Designing a minibinder against a DUF1801 domain-containing protein from Bacteroidota

The target is a DUF1801 domain-containing protein from Bacteroidota.

Target sequence: MTNSKLFDKLKSLLKIYEPQLSVVHDKPTNYYLNTAANEKNKKGEFFAAVQVKKNYIAFHLMPVYYYPDLLSTIGDDLKKRMQGKSCFNFNQVEDELFDELSKIITLSFNQYIEFGRISLK

The starting design is a minibinder of 92 residues.

Starting design: SKEARRLRKQAEFYEKQIERVMKRVRKRVKNKTIQKRLLAAFEKKYKALARLKKALKEAKGDREIKRLKRELKRIADKIVELFKAALKAIAN

Predicted starting complex, target first:
């Protein structure tokens, strides 16, 4: 099914970071990751999510809200998929956009380490 | 030009990220063979970004800028793969 394939592909972009994060939800319709508790944030905070909506899948990436300079690393086509300041919406697999998304996820993770929001285990 | 300036800013963002990840690699990667290989690979990309920024500053016309944009994409793809490799090396 196209939505299931789209969901799994978007989820796969986050899997490498999962050991360093806290899994809040891991359902076929909602993959939701917080940062792990550390000395600066004892409860963790929202990091990223892949959530099935009625007609699209929402990819949430909270670091771009706090560090908008990250958006300088992506092109206009991926920026057009944004809703609000931290969510990217997709209704089909788009490999070139997902390559860009993979890059901004990695840069986002690094930025959170730099500012102490993530402590590498 | 405006696009050339945008691409130079993008290259500078990657340079800053490389500097930060190289510090983590020096501090956290215990296997010295893996550490040296990662640092050398990052240094190579850092130098490639410097050359790319110079080329963008000197670029004439849209064709050269378009070629340099594709080059930046290729360099950036490899940088991100190195970041993932560094994360794996630190975690292990």
């Amino acid at each position: 099914m196209t939505n299931s394939k789209l969901f799994d592909k978007l989820k796969s972009l986050l899997k490498i970071y999962e050991p360093q994060l806290s899994v809040v939800h891991d359902k076929p319709t909602n993959y939701y990751l917080n940062t792990a508790a550390n000395e600066k944030n004892k409860k963790g905070e929202f990091f990223a999510a892949v959530q099935v909506k009625k007609n699209y899948i929402a990819f949430h990436l909270m670091p771009v809200y706090y560090y908008p300079d990250l958006l300088s690393t992506i092109g206009d086509d991926l920026k057009k998929r944004m809703q609000g300041k931290s969510c990217f919406n997709f209704n089909q697999v788009e490999d070139e956009l997902f390559d860009e998304l993979s890059k901004i996820i990695t840069l986002s993770f690094n930025q959170y380490i730099e500012f102490g929001r993530i402590s590498l285990k | 030009s405006k696009e050339a300036r945008r691409l130079r800013k993008q290259a500078e963002f990657y340079e800053k990220q490389i500097e930060r990840v190289m510090k983590r690699v020096r501090k956290r990667v215990k296997n010295k063979t893996i550490q040296k290989r990662l640092l050398a690979a990052f240094e190579k990309k850092y130098k490639a970004l410097a050359r790319l920024k110079k080329a963008l500053k000197e670029a004439k016309g849209d064709r050269e800028i378009k070629r340099l944009k594709r080059e930046l994409k290729r360099i950036a793809d490899k940088i991100v793969e190195l970041f993932k490799a560094a994360l794996k090396a630190i975690a292990n």

Nothing here was measured at the bench: the structures and the effects on binding are all computed predictions.

The first variant carried the substitution R28→F. R28 sits on the binder's first helix, where its side chain hydrogen-bonded to the backbone of the target's K121. Incorporating R28→F was predicted to reduce affinity, so the working design stayed as it was. F28 made no lasting contact with the target. A likely reason is that phenylalanine, with no polar group on its side chain, cannot replace arginine's hydrogen bond.

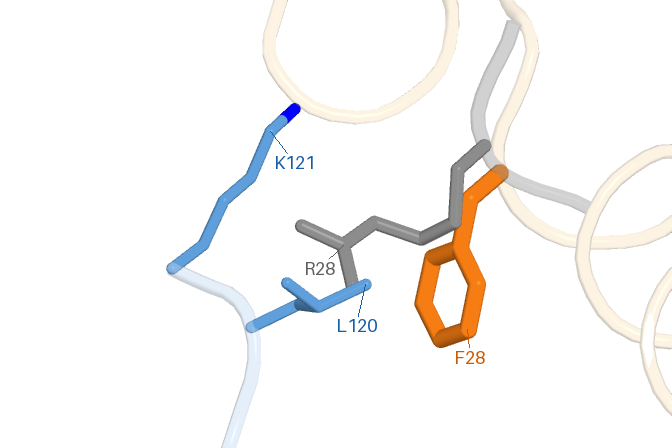
Close-up of R28→F, with the old side chain in gray, the new one in orange and the target's L120 and K121 in blue. Each close-up shows one of several predicted models, with close polar atoms joined by dashes; some don't hold up in repeat predictions, and the text doesn't count them.

Next came V21→K, also on the first helix. V21 had only grazed the target's N110. The modeled complex suggested that V21→K, versus the working design, loosened binding to the target, and it was not kept. K21 did form a hydrogen bond to N110, but its neighbors shifted: the binder's R20 lost its salt bridge with the target's E114 while R24 gained one, R24 lost its hydrogen bond to the N110 side chain, and R28 let go of K121. Adding a positive charge beside several arginines may have unsettled contacts that were already working.

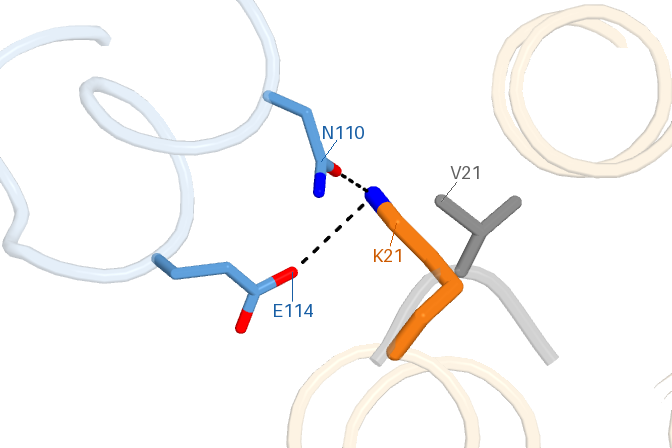
Close-up of V21→K, with the target's N110 and E114.

The third variant changed R24→S. R24, on the first helix, hydrogen-bonded to both the backbone and the side chain of the target's N110 and lay against I113. With R24→S in place, the working design was predicted to remain the better binder of the target. S24 reached nothing on the target steadily, and the binder's R28 picking up contact with L120 did not make up for it. Serine is polar but small and uncharged, which probably leaves it unable to do arginine's job.

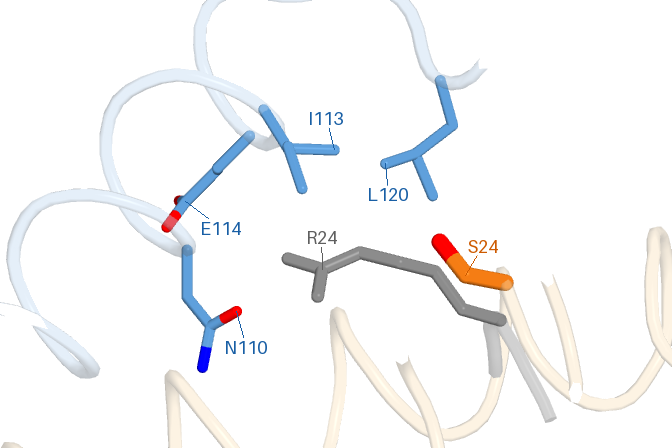
Close-up of R24→S, with the target's N110, I113, E114 and L120.

Two substitutions then went in together, Y14→T and R24→T. Y14, on the first helix, rested on the target's L107, while R24 held N110 and I113 as before. With both applied, binding was predicted to go down, and by a wide margin, so neither was carried forward. T14 lost touch with the target and T24 only brushed I113 and L120. The binder's Q17 also lost its hydrogen bond to the backbone of L107, and R20 its salt bridge with E114. An aromatic ring and a charged side chain had both given way to small, neutral ones, but this variant cannot say which loss mattered more.

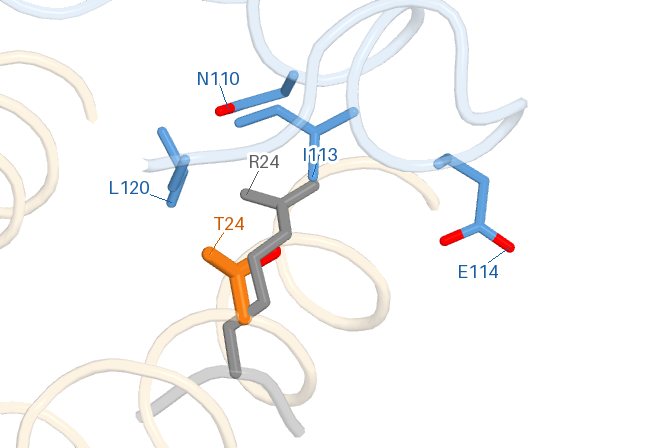
Close-up of R24→T, with the target's N110, I113, E114 and L120.

The same arginine was then swapped for an aromatic residue, R24→Y, putting the hydrogen bonds to the target's N110 and the contact with I113 at stake again. Incorporating R24→Y was predicted to reduce affinity, and the working design was unchanged. Y24 lay against I113 and L120, so nonpolar contact was not what it lacked. What disappeared were the hydrogen bonds to N110, and tyrosine, though it has a hydroxyl, carries no positive charge.

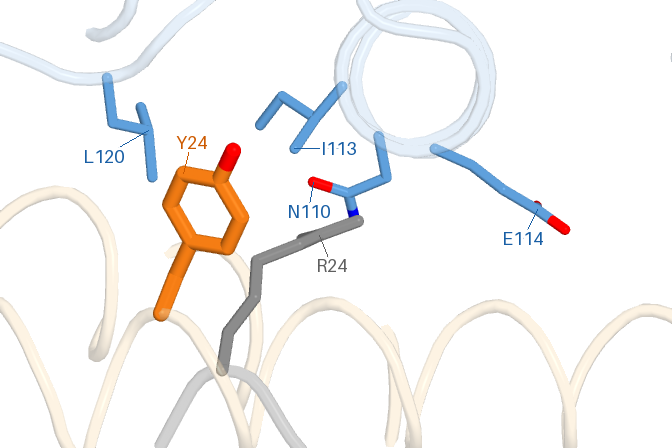
Close-up of R24→Y, with the target's N110, I113, E114 and L120.

Attention moved to Q17→A, at the middle of the first helix's contact surface. Q17 hydrogen-bonded to the backbone of the target's L107 and to the side chains of N110 and Q111, and also packed against L107. The modeled complex suggested that Q17→A, versus the working design, loosened binding to the target, so glutamine stayed. A17 merely skimmed N110 and E114. Alanine's short, nonpolar side chain can make none of those hydrogen bonds, which is the probable cause.

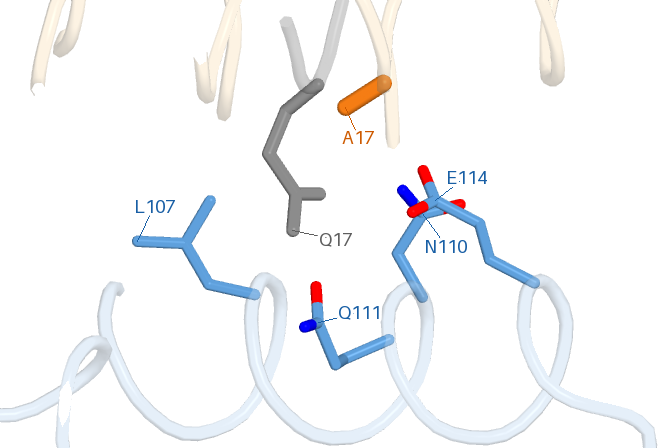
Close-up of Q17→A, with the target's L107, N110, Q111 and E114.

R28 came up again with R28→E, which reversed the charge of the residue bonded to the backbone of the target's K121. The working design was predicted to be the better binder once more. E28 made no steady contact with the target. Elsewhere the binder's F13, F83 and L87 gained some packing, but R24 lost its hydrogen bond to the N110 side chain. Glutamate is shorter than arginine and cannot donate a hydrogen bond from its usual charged form, so losing the K121 contact is unsurprising.

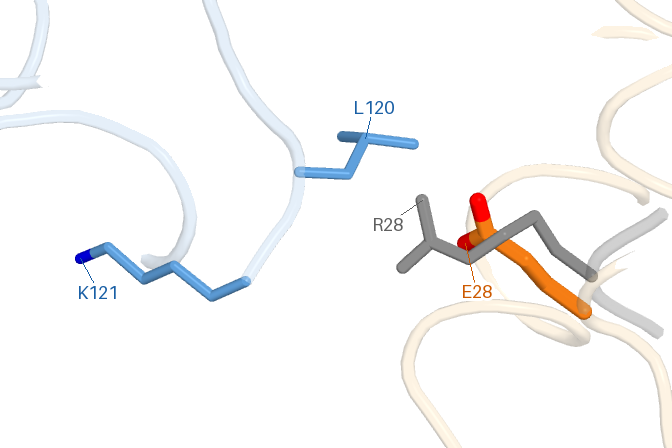
Close-up of R28→E, with the target's L120 and K121.

R24→A followed, cutting the arginine that held the target's N110 and I113 back to a methyl group. With it applied, binding was predicted to go down sharply, and the working design stood. A24 made no lasting contact, and the binder's R20 also lost its salt bridge with E114. Losing the charge, the hydrogen bonds and most of the side chain at once plausibly accounts for the size of the drop.

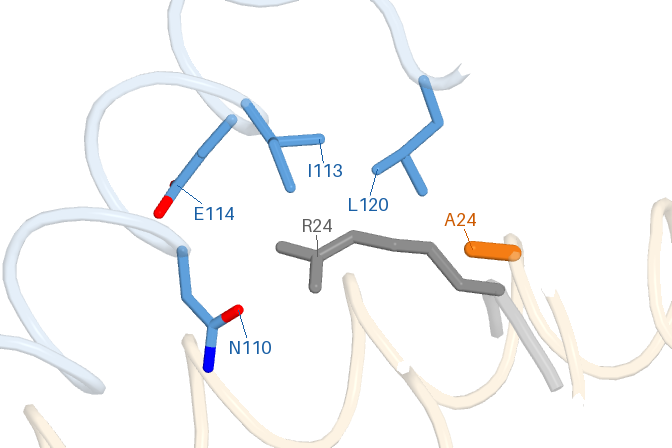
Close-up of R24→A, with the target's N110, I113, E114 and L120.

Next was Q17→I, which offered bulk in place of the glutamine that bonded to the target's L107 backbone, N110 and Q111. Incorporating Q17→I was predicted to reduce affinity, and it was set aside. I17 still packed on L107 and N110, but every hydrogen bond at this position was gone. As with alanine, the missing polar group is the likeliest explanation.

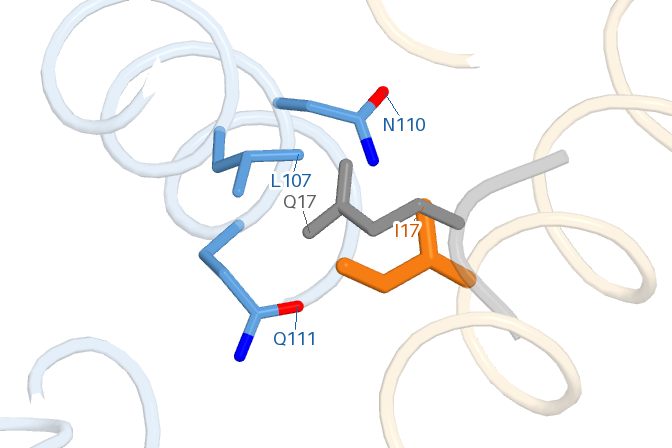
Close-up of Q17→I, with the target's L107, N110 and Q111.

The third helix had its turn with K73→R. K73 sat close to the target's K103, two positive charges near each other. The modeled complex suggested that K73→R, versus the working design, did not change binding to the target, and lysine was retained. R73 barely met K103. Since both side chains are long and positively charged, a flat result is easy to accept.

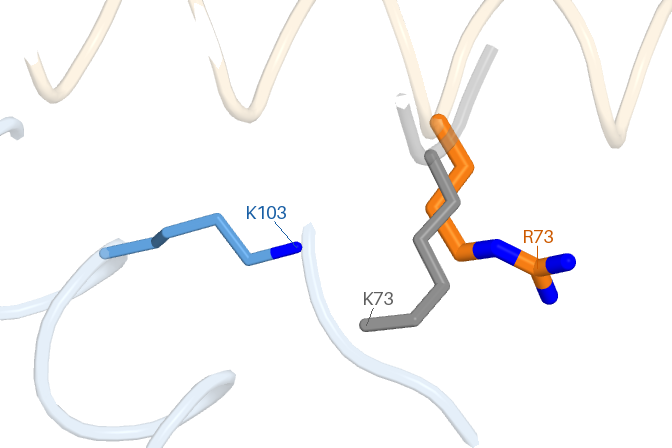
Close-up of K73→R, with the target's K103.

Another pair followed, Y14→H on the first helix and D77→L on the third. Y14 rested on the target's L107, and D77 formed a salt bridge with K103. With the two combined, the working design was predicted to remain the better binder of the target. H14 kept its contact with L107, whereas L77 only grazed K103. Leucine cannot pair with a lysine's charge, so the lost salt bridge is a reasonable suspect, though the two substitutions were never separated.

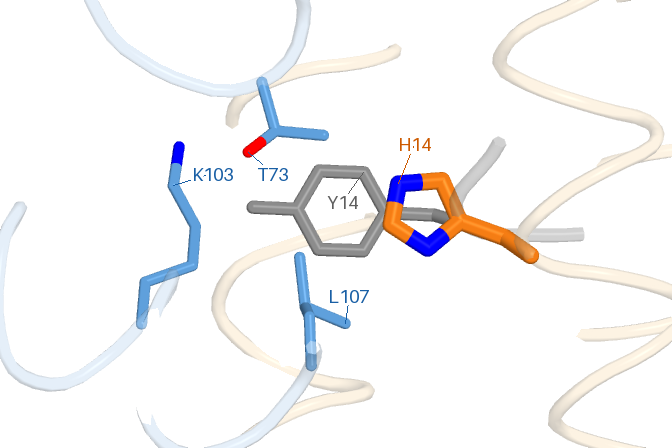
Close-up of Y14→H, with the target's T73, K103 and L107.

Q17→L and R28→D were then tried together, touching two positions seen before: the glutamine bonded to the target's L107 backbone, N110 and Q111, and the arginine bonded to the backbone of K121. With both applied, binding was predicted to stay flat, and the working design was kept. L17 packed on N110, and D28 made no steady contact. The binder's Q10 and R24 lost hydrogen bonds too, while A76 and F83 gained packing. With so many contacts gone, the contacts do not explain why binding held level.

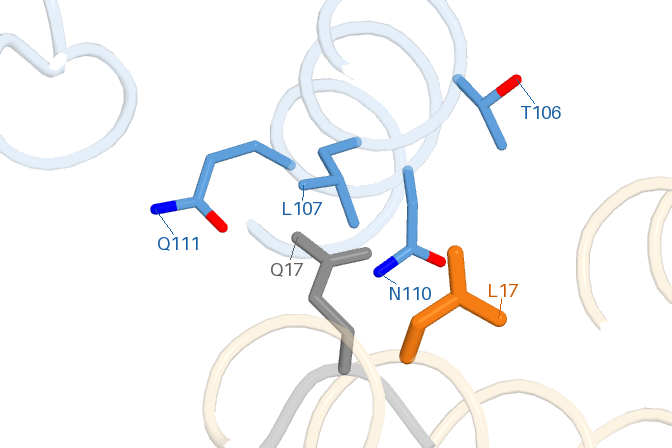
Close-up of Q17→L, with the target's T106, L107, N110 and Q111.

L87→Q tested the greasy part of the third helix, where L87 packed on the target's I16, Y17 and F109. Incorporating L87→Q was predicted to reduce affinity, so leucine stayed. Q87 still touched Y17 and F109 but lost I16, and the binder's neighboring K88 also came away from I16. A polar amide probably sits poorly among nonpolar and aromatic side chains.

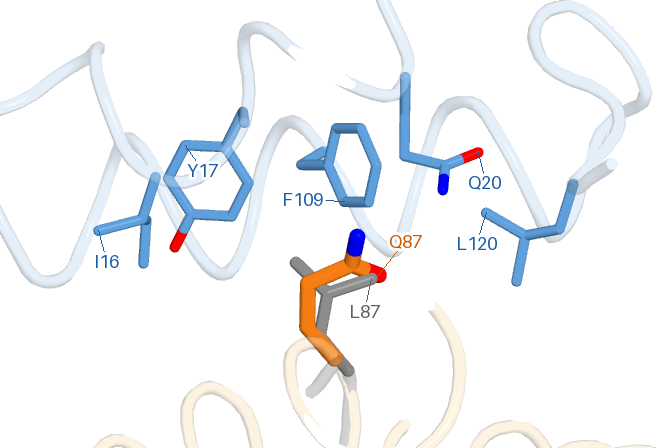
Close-up of L87→Q, with the target's I16, Y17, Q20, F109 and L120.

A91→V came next, near the end of the third helix, where A91 had only a faint contact with the target's Q20. The modeled complex suggested that A91→V, versus the working design, tightened binding to the target, and V91 was carried forward. V91 lightly touched both Q20 and L120, and the binder's L87 now packed on L120, though K88 and I90 each gave up a contact. A little more nonpolar surface near L120 may have helped, but the changes are small.

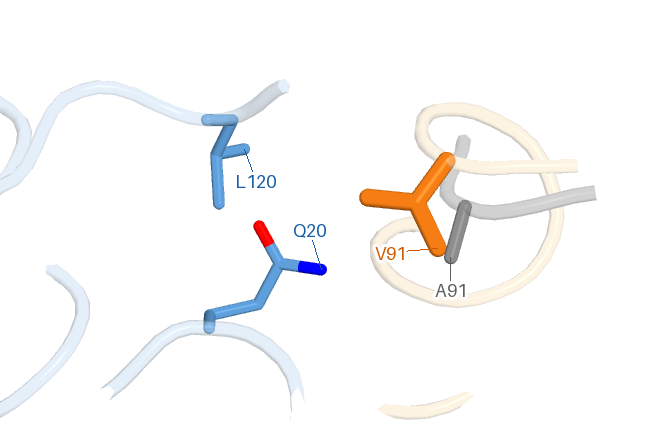
Close-up of A91→V, with the target's Q20 and L120.

Built on that design, the next variant paired R20→N on the first helix with V80→A on the third. R20 packed on the target's E114 and formed a salt bridge with it, while V80 packed on K103 and T106. With both in place, the working design was predicted to be outperformed, and N20 and A80 joined V91 in the new one. N20 exchanged the salt bridge for a hydrogen bond to E114, and A80 kept K103 but lost T106. On paper that looks like a loss, so the contacts do not account for the gain, nor can it be credited to either substitution.

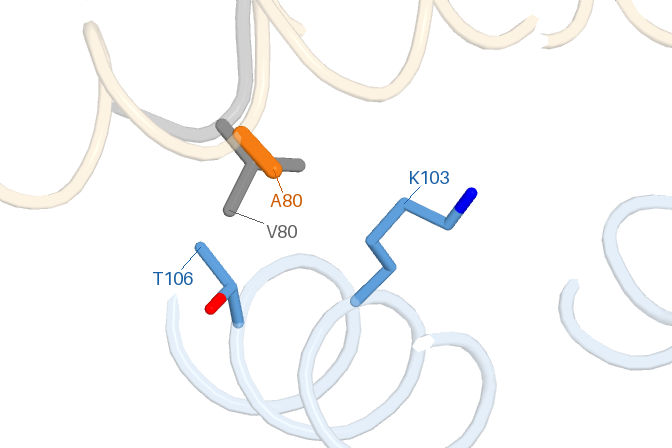
Close-up of V80→A, with the target's K103 and T106.

F83→Y added a single hydroxyl to a third-helix residue that packed on the target's T106 and L107. With it applied, binding was predicted to go down, and phenylalanine was kept. Y83 held both contacts and added N110, but the binder's R24 lost its hydrogen bond to the N110 backbone. The extra polar group may have disturbed that neighboring bond.

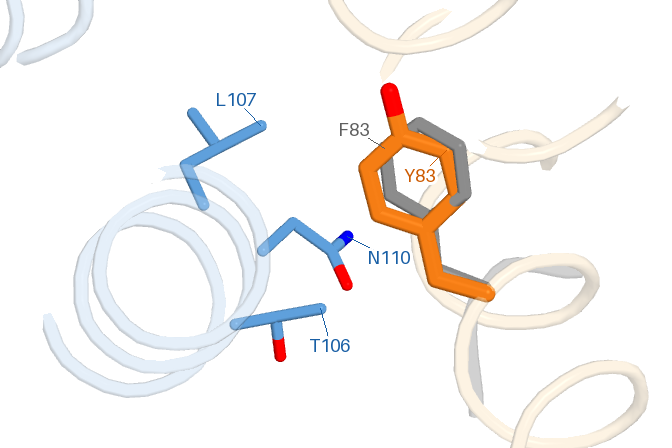
Close-up of F83→Y, with the target's T106, L107 and N110.

R24→Q asked whether a neutral polar side chain could stand in for the arginine on the target's N110 and I113. Incorporating R24→Q was predicted to reduce affinity greatly, and the working design did not change. Q24 packed on I113 and L120 but made no hydrogen bond to N110. The binder's Q10 and R28 gained hydrogen bonds to the target's backbone, at S72 and L120, without rescuing the result. Glutamine is polar but lacks arginine's charge, which seems to matter here.

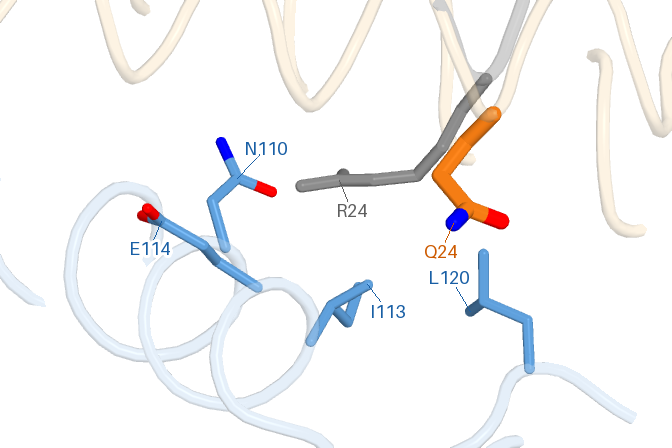
Close-up of R24→Q, with the target's N110, I113, E114 and L120.

The last variant was F13→V on the first helix. F13 packed broadly, on the target's D69, L70, T73, L107 and Q111. The modeled complex suggested that F13→V, versus the working design, tightened binding to the target, so V13 was adopted. V13 itself kept only T73. Nearby, though, the binder's R6 gained hydrogen bonds to the backbone of S72 and I74, and K9 packed on D69. Perhaps the smaller side chain left room for these two longer, charged ones to engage.

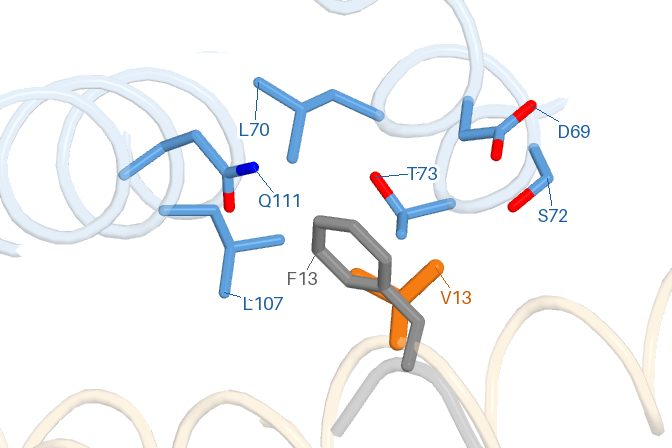
Close-up of F13→V, with the target's D69, L70, S72, T73, L107 and Q111.

The best design overall was therefore this last one, carrying F13→V, R20→N, V80→A and A91→V. It was predicted to bind far better than the starting design.

Final design: SKEARRLRKQAEVYEKQIENVMKRVRKRVKNKTIQKRLLAAFEKKYKALARLKKALKEAKGDREIKRLKRELKRIADKIAELFKAALKAIVN

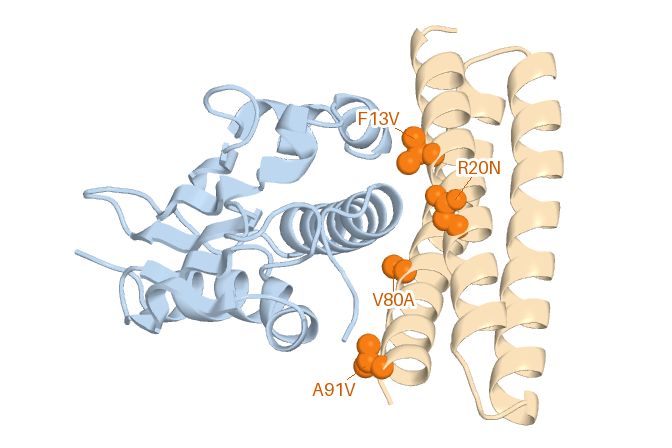
The whole final complex, with the target in pale blue, the binder in pale orange and the side chains that differ from the start as orange spheres.

What does this target want from a binder? Above all, the predictions favor an arginine at position 24, beside the target's N110, I113 and E114. Serine, tyrosine, alanine and glutamine were all predicted to weaken binding there, as was threonine alongside a change at Y14. Packing on I113 was not enough, and neither was polarity without charge.

Position 17 favors glutamine, which can bond to the L107 backbone, N110 and Q111 together. Alanine and isoleucine both fell short. Position 28 favors arginine, which reaches the K121 backbone, over phenylalanine or glutamate. Both lessons carry some doubt, because leucine at 17 with aspartate at 28 was predicted to break even.

On the third helix, the predictions favor a nonpolar side chain at 87, facing Y17, F109 and L120, and a plain phenylalanine at 83 rather than tyrosine. Valine at 91 is a modest nonpolar addition near L120. At 73, lysine and arginine look interchangeable. An aspartate at 77 pairs sensibly with K103, but its replacement was tested only alongside another change.

More side chain is not always better. Valine was favored over phenylalanine at 13, where R6 and K9 can work the S72 to I74 backbone and D69. Asparagine at 20 and alanine at 80 were favored as a pair, so their separate worth is unknown. What to avoid is an added lysine at 21, next to the arginine cluster, and any trade of the hydrogen bonds around N110 for greasy contact alone.